Client: The most distinctive feature of this site is a phenylalanine exposed on a helix, just after the serine that normally carries the phosphopantetheine arm. The target is a phosphopantetheine-binding protein from bacteria, and the starting binder is a nanobody. Here are the two sequences.

Target sequence: MREDIIDDILKHIKSVVIPGSNVKPNDMLFESGVLDSFSMVELISFLENKYSIRLTEEDLIKENLETILKIAHLVEKKKK

Starting nanobody: EVQLQASGGGLVQAGGSLRLSCAASGRTSSIFAVAWFRQAPGKEREFVTAINWNTGRTSYTDSVKGRFTISRDNAKNTVYLEMNSLKPEDTAVYYCATLLNPGVITLLIERGYDYWGQGTQVTVSS

Computed backbone of the complex, before any changes:
């Protein structure tokens, strides 16, 4: 459920963005440089496809996307 | 002050290939990224792919990964989109656009793009 979404995001970051990283669900993704604009595009597209959701410009704000936990919450919210 | 000319669209059978071009002119040194968007009939325009103008780094929406390749030729100030294994779902008007001012999420937000080319129609018949 929520842990599944968190695990999917962690796996994506560790395999695509920073192989072997120790990124944690509460880490600040933008300020730390873990994600940039190009990697964010790929993560969002991955989640939209896997969970059959659509994220709008209203959803795509820093407050919703700055940690893995917040991204997982947003995905869970849009699944309903 | 950047002008974009998109070309290369057409009609192809499913499984076929097309190559789109987006030629840039004007103050091209200020470009951060070039992206392709597409708009299918009755749908909103959606992000397809982008390339960093200077580094060549790319990103793709999941539905085109492995089938589409974005590239650039800096000597010609032109970005290409090679589209392979085309599906009827790829039928759309394709637009190229430039982003001058990068932000963390601005690649995804079409209103953040500064200059747009005219569309080129891609039609994939079954």
């Amino acid at each position: 459920m929520r842990e599944d979404i968190i695990d999917d995001i962690l796996k994506h970051i560790k395999s695509v963005v920073i192989p072997g990283s120790n990124v944690k669900p509460n880490d600040m993704l933008f300020e730390s440089g873990v994600l940039d604009s190009f990697s964010m595009v790929e993560l969002i597209s991955f989640l939209e496809n896997k969970y059959s959701i659509r994220l709008t410009e209203e959803d795509l704000i820093k407050e919703n996307l700055e940690t893995i936990l917040k991204i997982a919450h947003l995905v869970e919210k849009k699944k309903k | 002050e950047v002008q974009l000319q998109a070309s290369g669209g057409g009609l192809v059978q499913a499984g076929g290939s097309l190559r789109l071009s987006c030629a840039a002119s004007g103050r091209t040194s200020s470009i951060f990224a070039v992206a392709w968007f597409r708009q299918a009939p009755g749908k909103e325009r959606e992000f397809v792919t982008a390339i960093n103008w200077n580094t060549g780094r790319t990103s793709y929406t999941d539905s085109v990964k492995g089938r589409f390749t974005i590239s650039r030729d800096n000597a010609k100030n032109t970005v290409y989109l090679e589209m392979n294994s085309l599906k009827p779902e790829d039928t759309a008007v394709y637009y190229c656009a430039t982003l001058l001012n990068p932000g963390v999420i601005t690649l995804l937000i079409e209103r953040g793009y500064d200059y747009w080319g005219q569309g080129t129609q891609v039609t994939v018949s079954s």

How does the starting design meet that phenylalanine?

Consultant: It is Phe38 of the target, and several binder loops converge on it. From the binder, Phe32 in CDR1 and Asn52, Arg57 and Ser59 in CDR2 all pack there, as does Leu107 in CDR3. Arg57 also forms a salt bridge with target Asp36. The rest of CDR3 runs along target residues Val41, Leu60 and Ile61 towards Glu57. Residues are numbered sequentially along each chain, not by an antibody scheme. Every structure and binding outcome discussed here comes from a structure prediction model, not from an experiment.

Client: The starting design is the incumbent, then. The first step pairs N52R in CDR2 with R111K in CDR3. Asn52 packs on target Phe38, while Arg111 packs on target Glu57 and forms a salt bridge with it. What happens?

Consultant: The pair is predicted to leave binding about where it is, so the incumbent stays. Arg52 still packs on Phe38, and Lys111 keeps both the packing and the salt bridge. A likely reason is that lysine preserves arginine's positive charge opposite the acidic Glu57. Elsewhere, binder Glu44 gains a salt bridge with target Arg54, with no visible benefit.

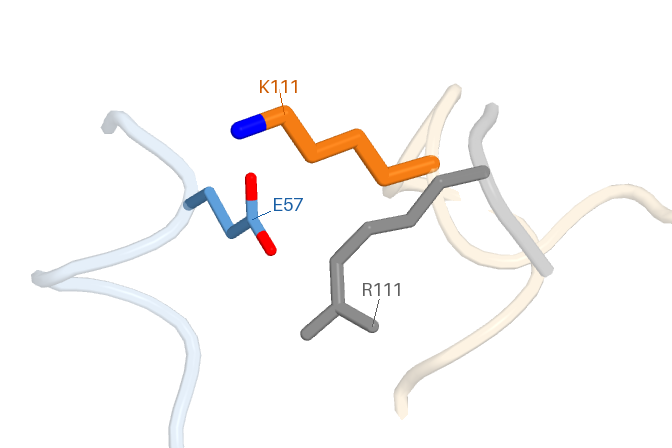
R111K beside target Glu57, with the old side chain in gray, the new one in orange and the target residue in blue. Here and below, any dashes link polar atoms that lie close in one sampled model; only those that persist from model to model count as bonds in the text.

Client: Next come S59F and R111H. The side chain of Ser59 hydrogen-bonds to the backbone of Phe38 and packs on Phe38, Val41 and Glu42. Arg111 is still paired with Glu57.

Consultant: No real change in binding is predicted here either, and the incumbent holds. Phe59 covers Phe38, Val41, Glu42 and Ser45, but the hydrogen bond is gone, and His111 has no lasting contact. Binder residues Thr61 and Asp62 also lose their hydrogen bonds to target Ser45. Extra aromatic packing may be offsetting the lost polar contacts, though the pair can't be split.

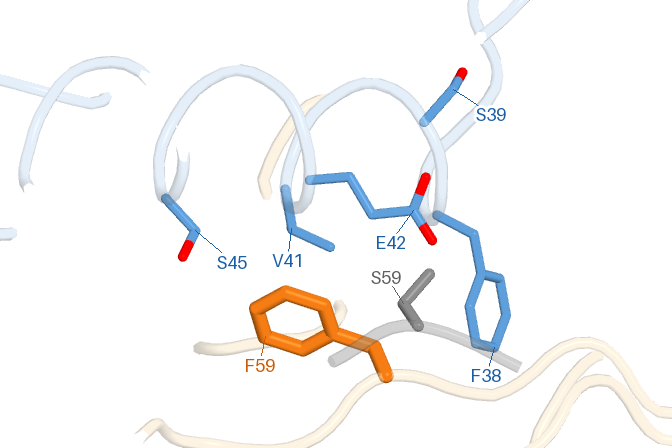
S59F near target residues Phe38, Ser39, Val41, Glu42 and Ser45.

Client: The following step changes CDR3 twice, with V104A and L107Y. Val104 packs on target Phe30, and Leu107 on Ser37, Phe38 and Val41.

Consultant: Together these substitutions are predicted to diminish binding severely, so neither is kept. The model no longer settles on a binding pose, which leaves no new contacts to read. Alanine offers less greasy surface than valine, and tyrosine is bulkier and more polar than leucine. Either could be the cause.

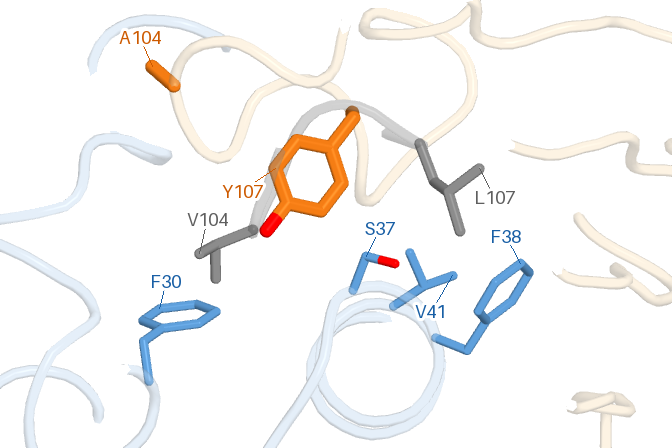
L107Y and V104A with target residues Phe30, Ser37, Phe38 and Val41.

Client: What about A50I with S59G, both in CDR2? Ala50 only grazes Phe38, and Ser59 has the contacts already described.

Consultant: Binding is predicted to stay level, and the incumbent is unchanged. Ile50 now packs on Phe38, while Gly59 merely grazes Phe38 and Val41. The hydrogen bonds from Thr61 and Asp62 to Ser45 disappear, as does the salt bridge between binder Lys65 and target Glu42. The larger greasy residue at 50 may compensate for some of this, but the pair hides the separate effects.

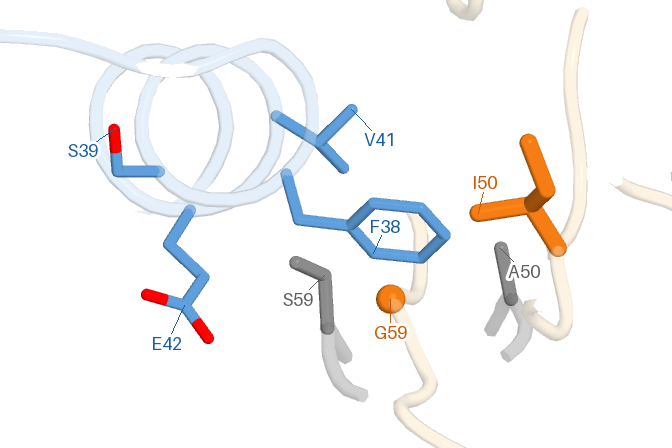
S59G and A50I near target residues Phe38, Ser39, Val41 and Glu42.

Client: Now a single substitution, N52F, at the CDR2 position that packs on Phe38.

Consultant: On its own, N52F is predicted to diminish binding drastically, and it is dropped. No dependable pose emerges. Phenylalanine might seem a natural partner for Phe38, but its rigid bulk probably crowds a place where asparagine fits.

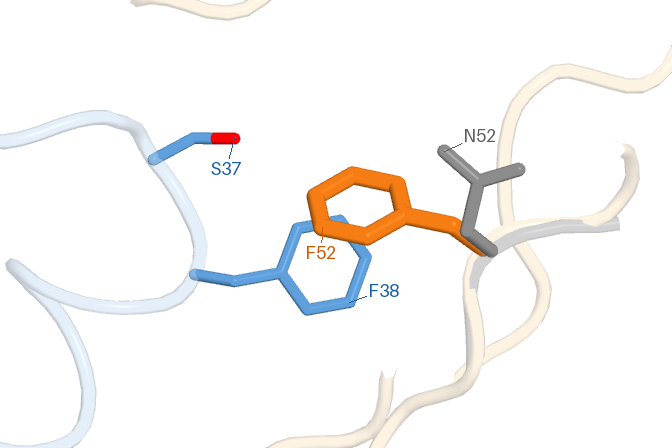
N52F laid onto the earlier design's pose, near target residues Ser37 and Phe38.

Client: And A33F, in CDR1? Ala33 has only slight contact with Phe38.

Consultant: This one is predicted to diminish binding, plainly though not as drastically as N52F. The incumbent stays, and the predicted pose is too uncertain to assign contacts to Phe33. Size is the likeliest problem, since a large ring replaces a single methyl group.

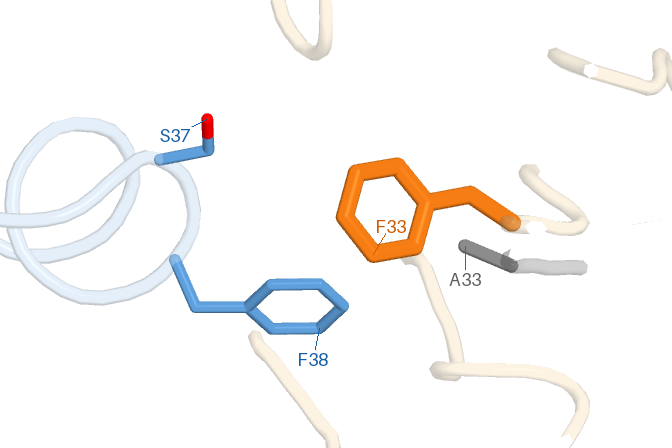
A33F near target residues Ser37 and Phe38.

Client: The next step is E110T, towards the end of CDR3. Glu110 has no steady contact with the target.

Consultant: E110T is predicted to boost binding clearly, and it becomes part of the incumbent. Thr110 packs on Glu57 and hydrogen-bonds to it through both its backbone and its side chain. Nearby, Ile105 gains packing on Phe30 and Ile109 on Leu60, while Arg111 stops packing on Glu57. Removing a negative charge that would repel Glu57 is a probable reason, and as the only edit, E110T earns the credit.

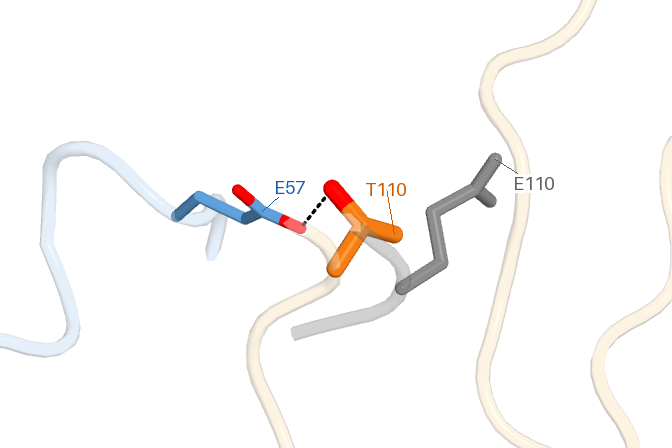
E110T beside target Glu57.

Client: With Thr110 in place, T58I comes next. Thr58, in CDR2, lightly touches Phe38 and Glu42.

Consultant: Here the substitution is predicted to diminish binding very sharply, and Thr58 is retained. There is no trustworthy pose for Ile58. The slight contacts of Thr58 don't explain so large a drop.

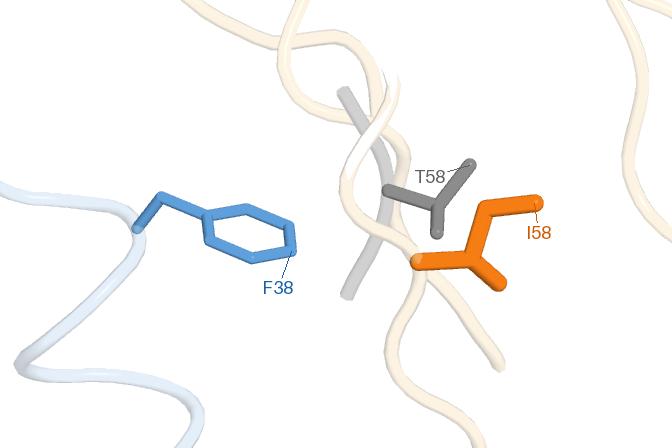
T58I near target Phe38.

Client: Then I51K and R57H, again in CDR2. Ile51 just brushes Phe38, whereas Arg57 packs on it and holds the salt bridge with Asp36.

Consultant: That pair is predicted to diminish binding heavily, so both residues revert. The pose is lost to the prediction. Histidine is a weaker source of positive charge than arginine, which could cost the pairing with Asp36, but the lysine at 51 may be just as much to blame.

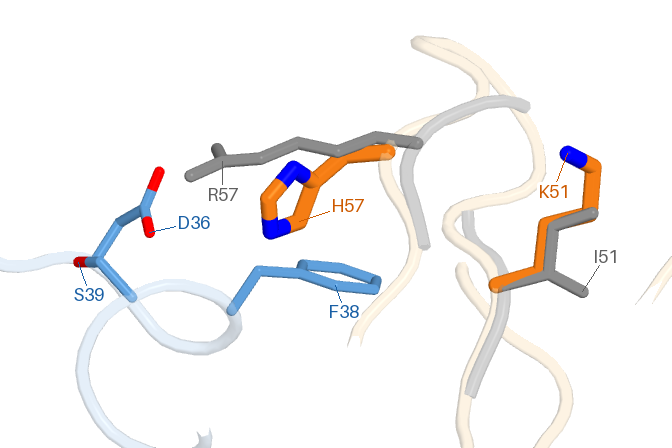
R57H and I51K laid onto the earlier design's pose, near target residues Asp36, Phe38 and Ser39.

Client: How do S59T and V104F fare together? Ser59 keeps its original contacts, and Val104 now packs on Phe30 and Met40.

Consultant: They are predicted to diminish binding by a wide margin, leaving the incumbent as it is. Neither new residue has a reliable placement. Phenylalanine is much larger than valine and may not fit, although S59T can't be cleared.

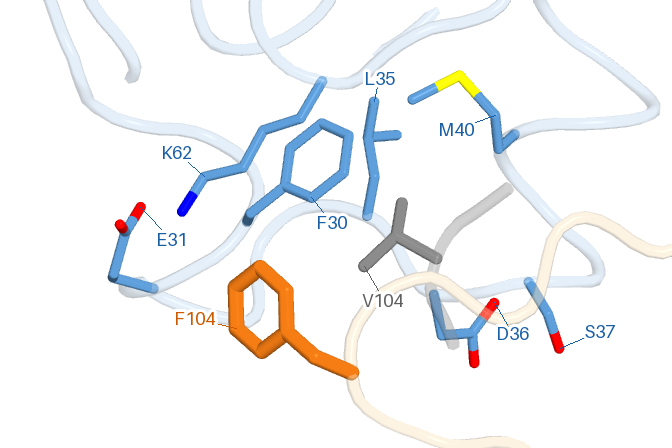
V104F laid onto the earlier design's pose, with target residues including Phe30, Met40 and Lys62.

Client: R111W is tried alone. In the incumbent, Arg111 only skims Glu57.

Consultant: Tryptophan there is predicted to diminish binding severely, and Arg111 remains. The model finds no convincing pose. Tryptophan's bulk is the likelier fault, because histidine, which also made no steady contact at this position, came with no predicted loss in its own pairing.

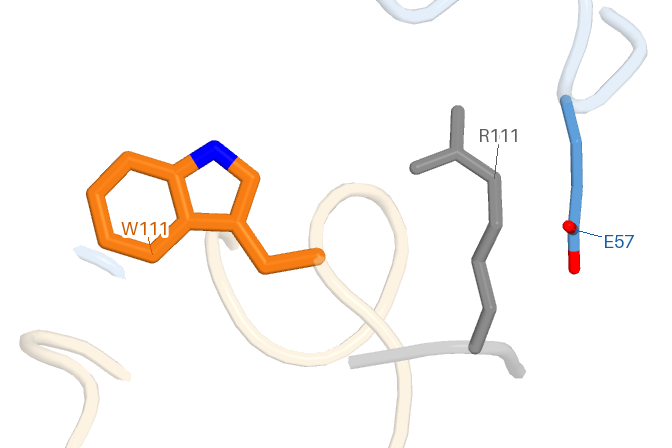
R111W laid onto the earlier design's pose, beside target Glu57.

Client: The next pair is A50I and I105D. Ala50 touches Phe38 lightly, and Ile105 packs on Phe30, Met40 and Ile61.

Consultant: Binding is predicted to diminish greatly, and neither substitution is adopted. Ile50 does pack on Phe38. Asp105 packs on Ile61 and Lys62 and hydrogen-bonds to the backbone of Lys62, but it gives up Phe30 and Met40. A charged group replacing a greasy one on a largely nonpolar surface is a plausible cause, with A50I still a possible contributor.

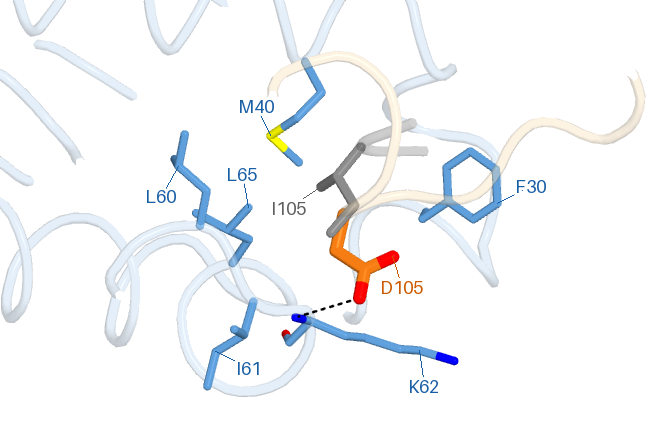
I105D near target residues Phe30, Met40, Leu60, Ile61, Lys62 and Leu65.

Client: Now S59L with I109W. Ser59 has its usual contacts, and Ile109 packs on Glu57 and Leu60.

Consultant: This combination is predicted to diminish binding, by a plain but not extreme amount, so the incumbent survives. Leu59 packs on the same three residues without the hydrogen bond, and Trp109 still meets Glu57 and Leu60. Around them, Phe47 loses Val41 and Ile105 loses Phe30. The bulk of tryptophan may disturb its neighbours, but the contacts don't settle which change matters.

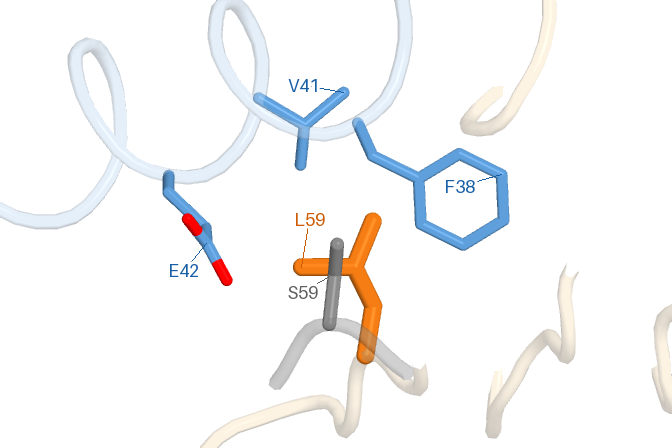
S59L near target residues Phe38, Val41 and Glu42.

Client: L100E and L108Q, both in CDR3, follow. Leu100 has no steady contact, and Leu108 packs on Met40, Val41, Ile44 and Leu60.

Consultant: The pair is predicted to boost binding clearly, and both substitutions join the incumbent beside Thr110. Glu100 still touches nothing steadily. Gln108 keeps Val41 and Leu60 but lets go of Met40 and Ile44. Meanwhile Ile105 gains Lys62 and Leu65, Thr106 gains Met40, and Val104 loses its packing on Phe30 and Met40. Glutamine can make nonpolar contact and still tolerate water, which may suit position 108, yet the share owed to L100E is unknown.

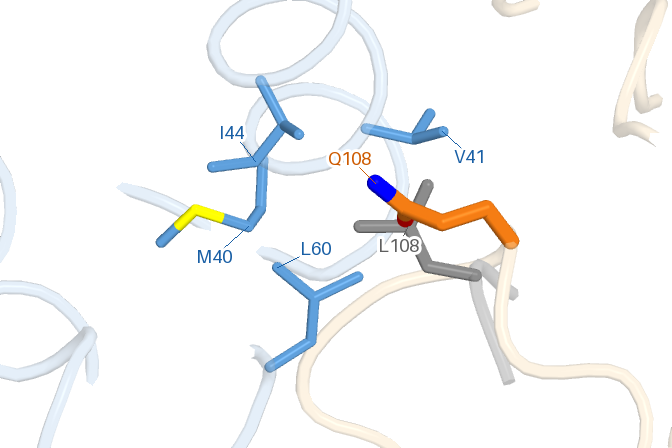
L108Q near target residues Met40, Val41, Ile44 and Leu60.

Client: Against that new incumbent come S59N and I105N. Ser59 hydrogen-bonds to the backbone of Phe38 and packs on Phe38 and Glu42. Ile105 packs on Phe30, Lys62 and Leu65.

Consultant: A steep loss is the forecast: the pair is predicted to diminish binding severely and is set aside. No firm pose remains. Polar asparagine is a poor substitute for isoleucine against Phe30 and Leu65, which may be the reason, but S59N is not excluded.

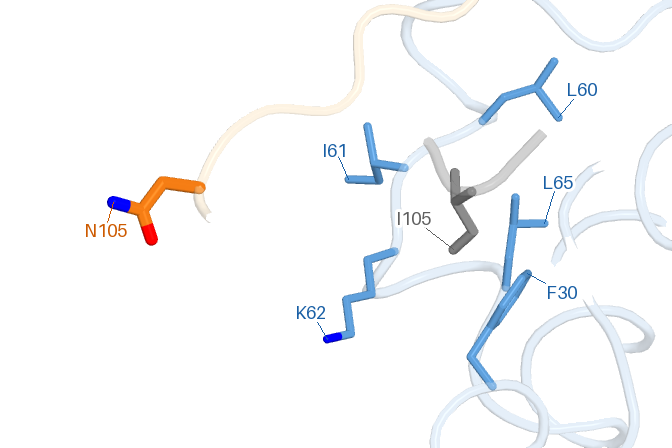
I105N laid onto the earlier design's pose, near target residues Phe30, Leu60, Ile61, Lys62 and Leu65.

Client: T58I returns, this time with G112K in CDR3. Thr58 grazes Phe38 and Glu42, and Gly112 has no steady contact.

Consultant: In this setting the two are predicted to boost binding clearly, and both are carried forward. Ile58 grazes the same two residues, and Lys112 makes no lasting contact, so the contacts don't explain the gain. T58I alone looked very poor in an earlier incumbent. Lys112 or the changed background could account for the reversal.

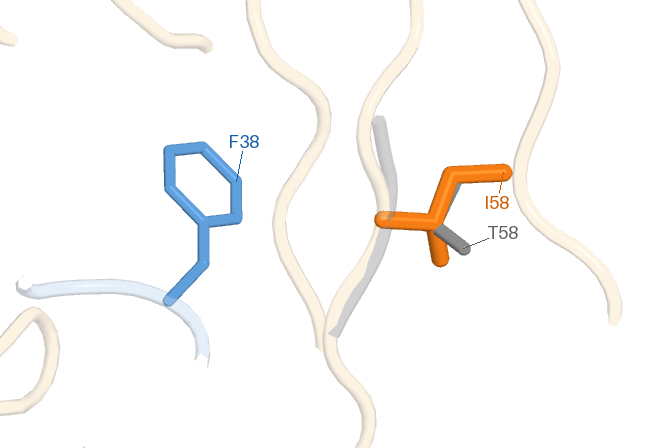
T58I near target Phe38.

Client: And N52S with T110Y? Asn52 packs on Phe38, while Thr110 hydrogen-bonds to Glu57 through backbone and side chain.

Consultant: Together they are predicted to diminish binding drastically, so Asn52 and Thr110 stay. The predicted complex has no dependable pose. Tyrosine is far bulkier than threonine and may not fit beside Glu57, though losing Asn52 could also contribute.

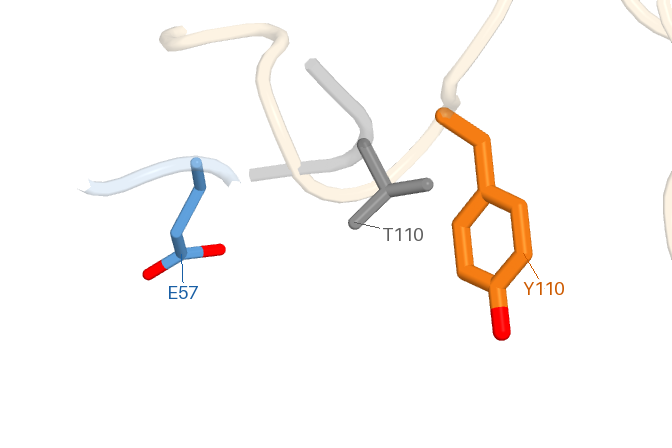
T110Y beside target Glu57.

Client: Which design stands as the overall best?

Consultant: It is the incumbent carrying T58I, L100E, L108Q, E110T and G112K, and its predicted binding is far stronger than the starting design's.

Final nanobody: EVQLQASGGGLVQAGGSLRLSCAASGRTSSIFAVAWFRQAPGKEREFVTAINWNTGRISYTDSVKGRFTISRDNAKNTVYLEMNSLKPEDTAVYYCATLENPGVITLQITRKYDYWGQGTQVTVSS

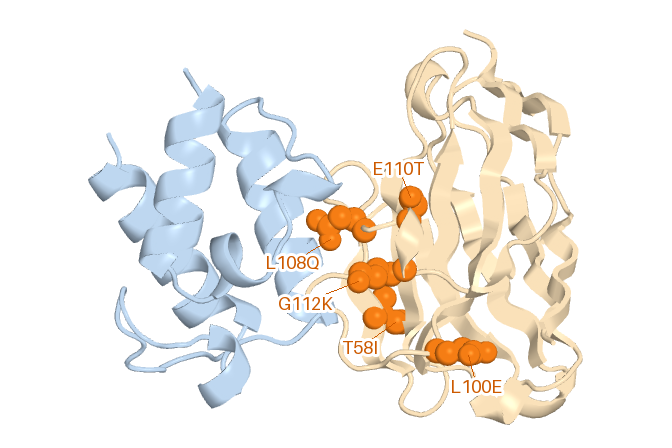
The whole final complex, with the target in pale blue, the binder in pale orange and the side chains that differ from the start as orange spheres.

Client: What does this target want from a binder?

Consultant: The predictions favor a close but uncrowded fit around Phe38. Phe32 supplies an aromatic contact, position 33 does better small than as phenylalanine, and position 52 suits asparagine. Arginine at 52 looks tolerable in a pair, but phenylalanine does not. Arg57 is worth keeping for its charge opposite Asp36, though its only test was shared with I51K. At 59, serine remains a sound choice: phenylalanine and glycine come out level in pairs, and no replacement is part of a gain.

In CDR3, position 105 appears to need a greasy side chain for Phe30 and Leu65, since both polar replacements coincide with severe predicted losses, each in a pair. Leu107 bridges Ser37, Phe38 and Val41, and its one replacement also fails in company. Gln108 is favored alongside Glu100. Beside Glu57, threonine at 110 has the clearest support, while glutamate and probably tyrosine are best avoided. Arginine at 111 can give way to lysine or histidine in the pairs tried, but not to tryptophan. Position 58 depends on its surroundings, so isoleucine there is best judged only within the final combination.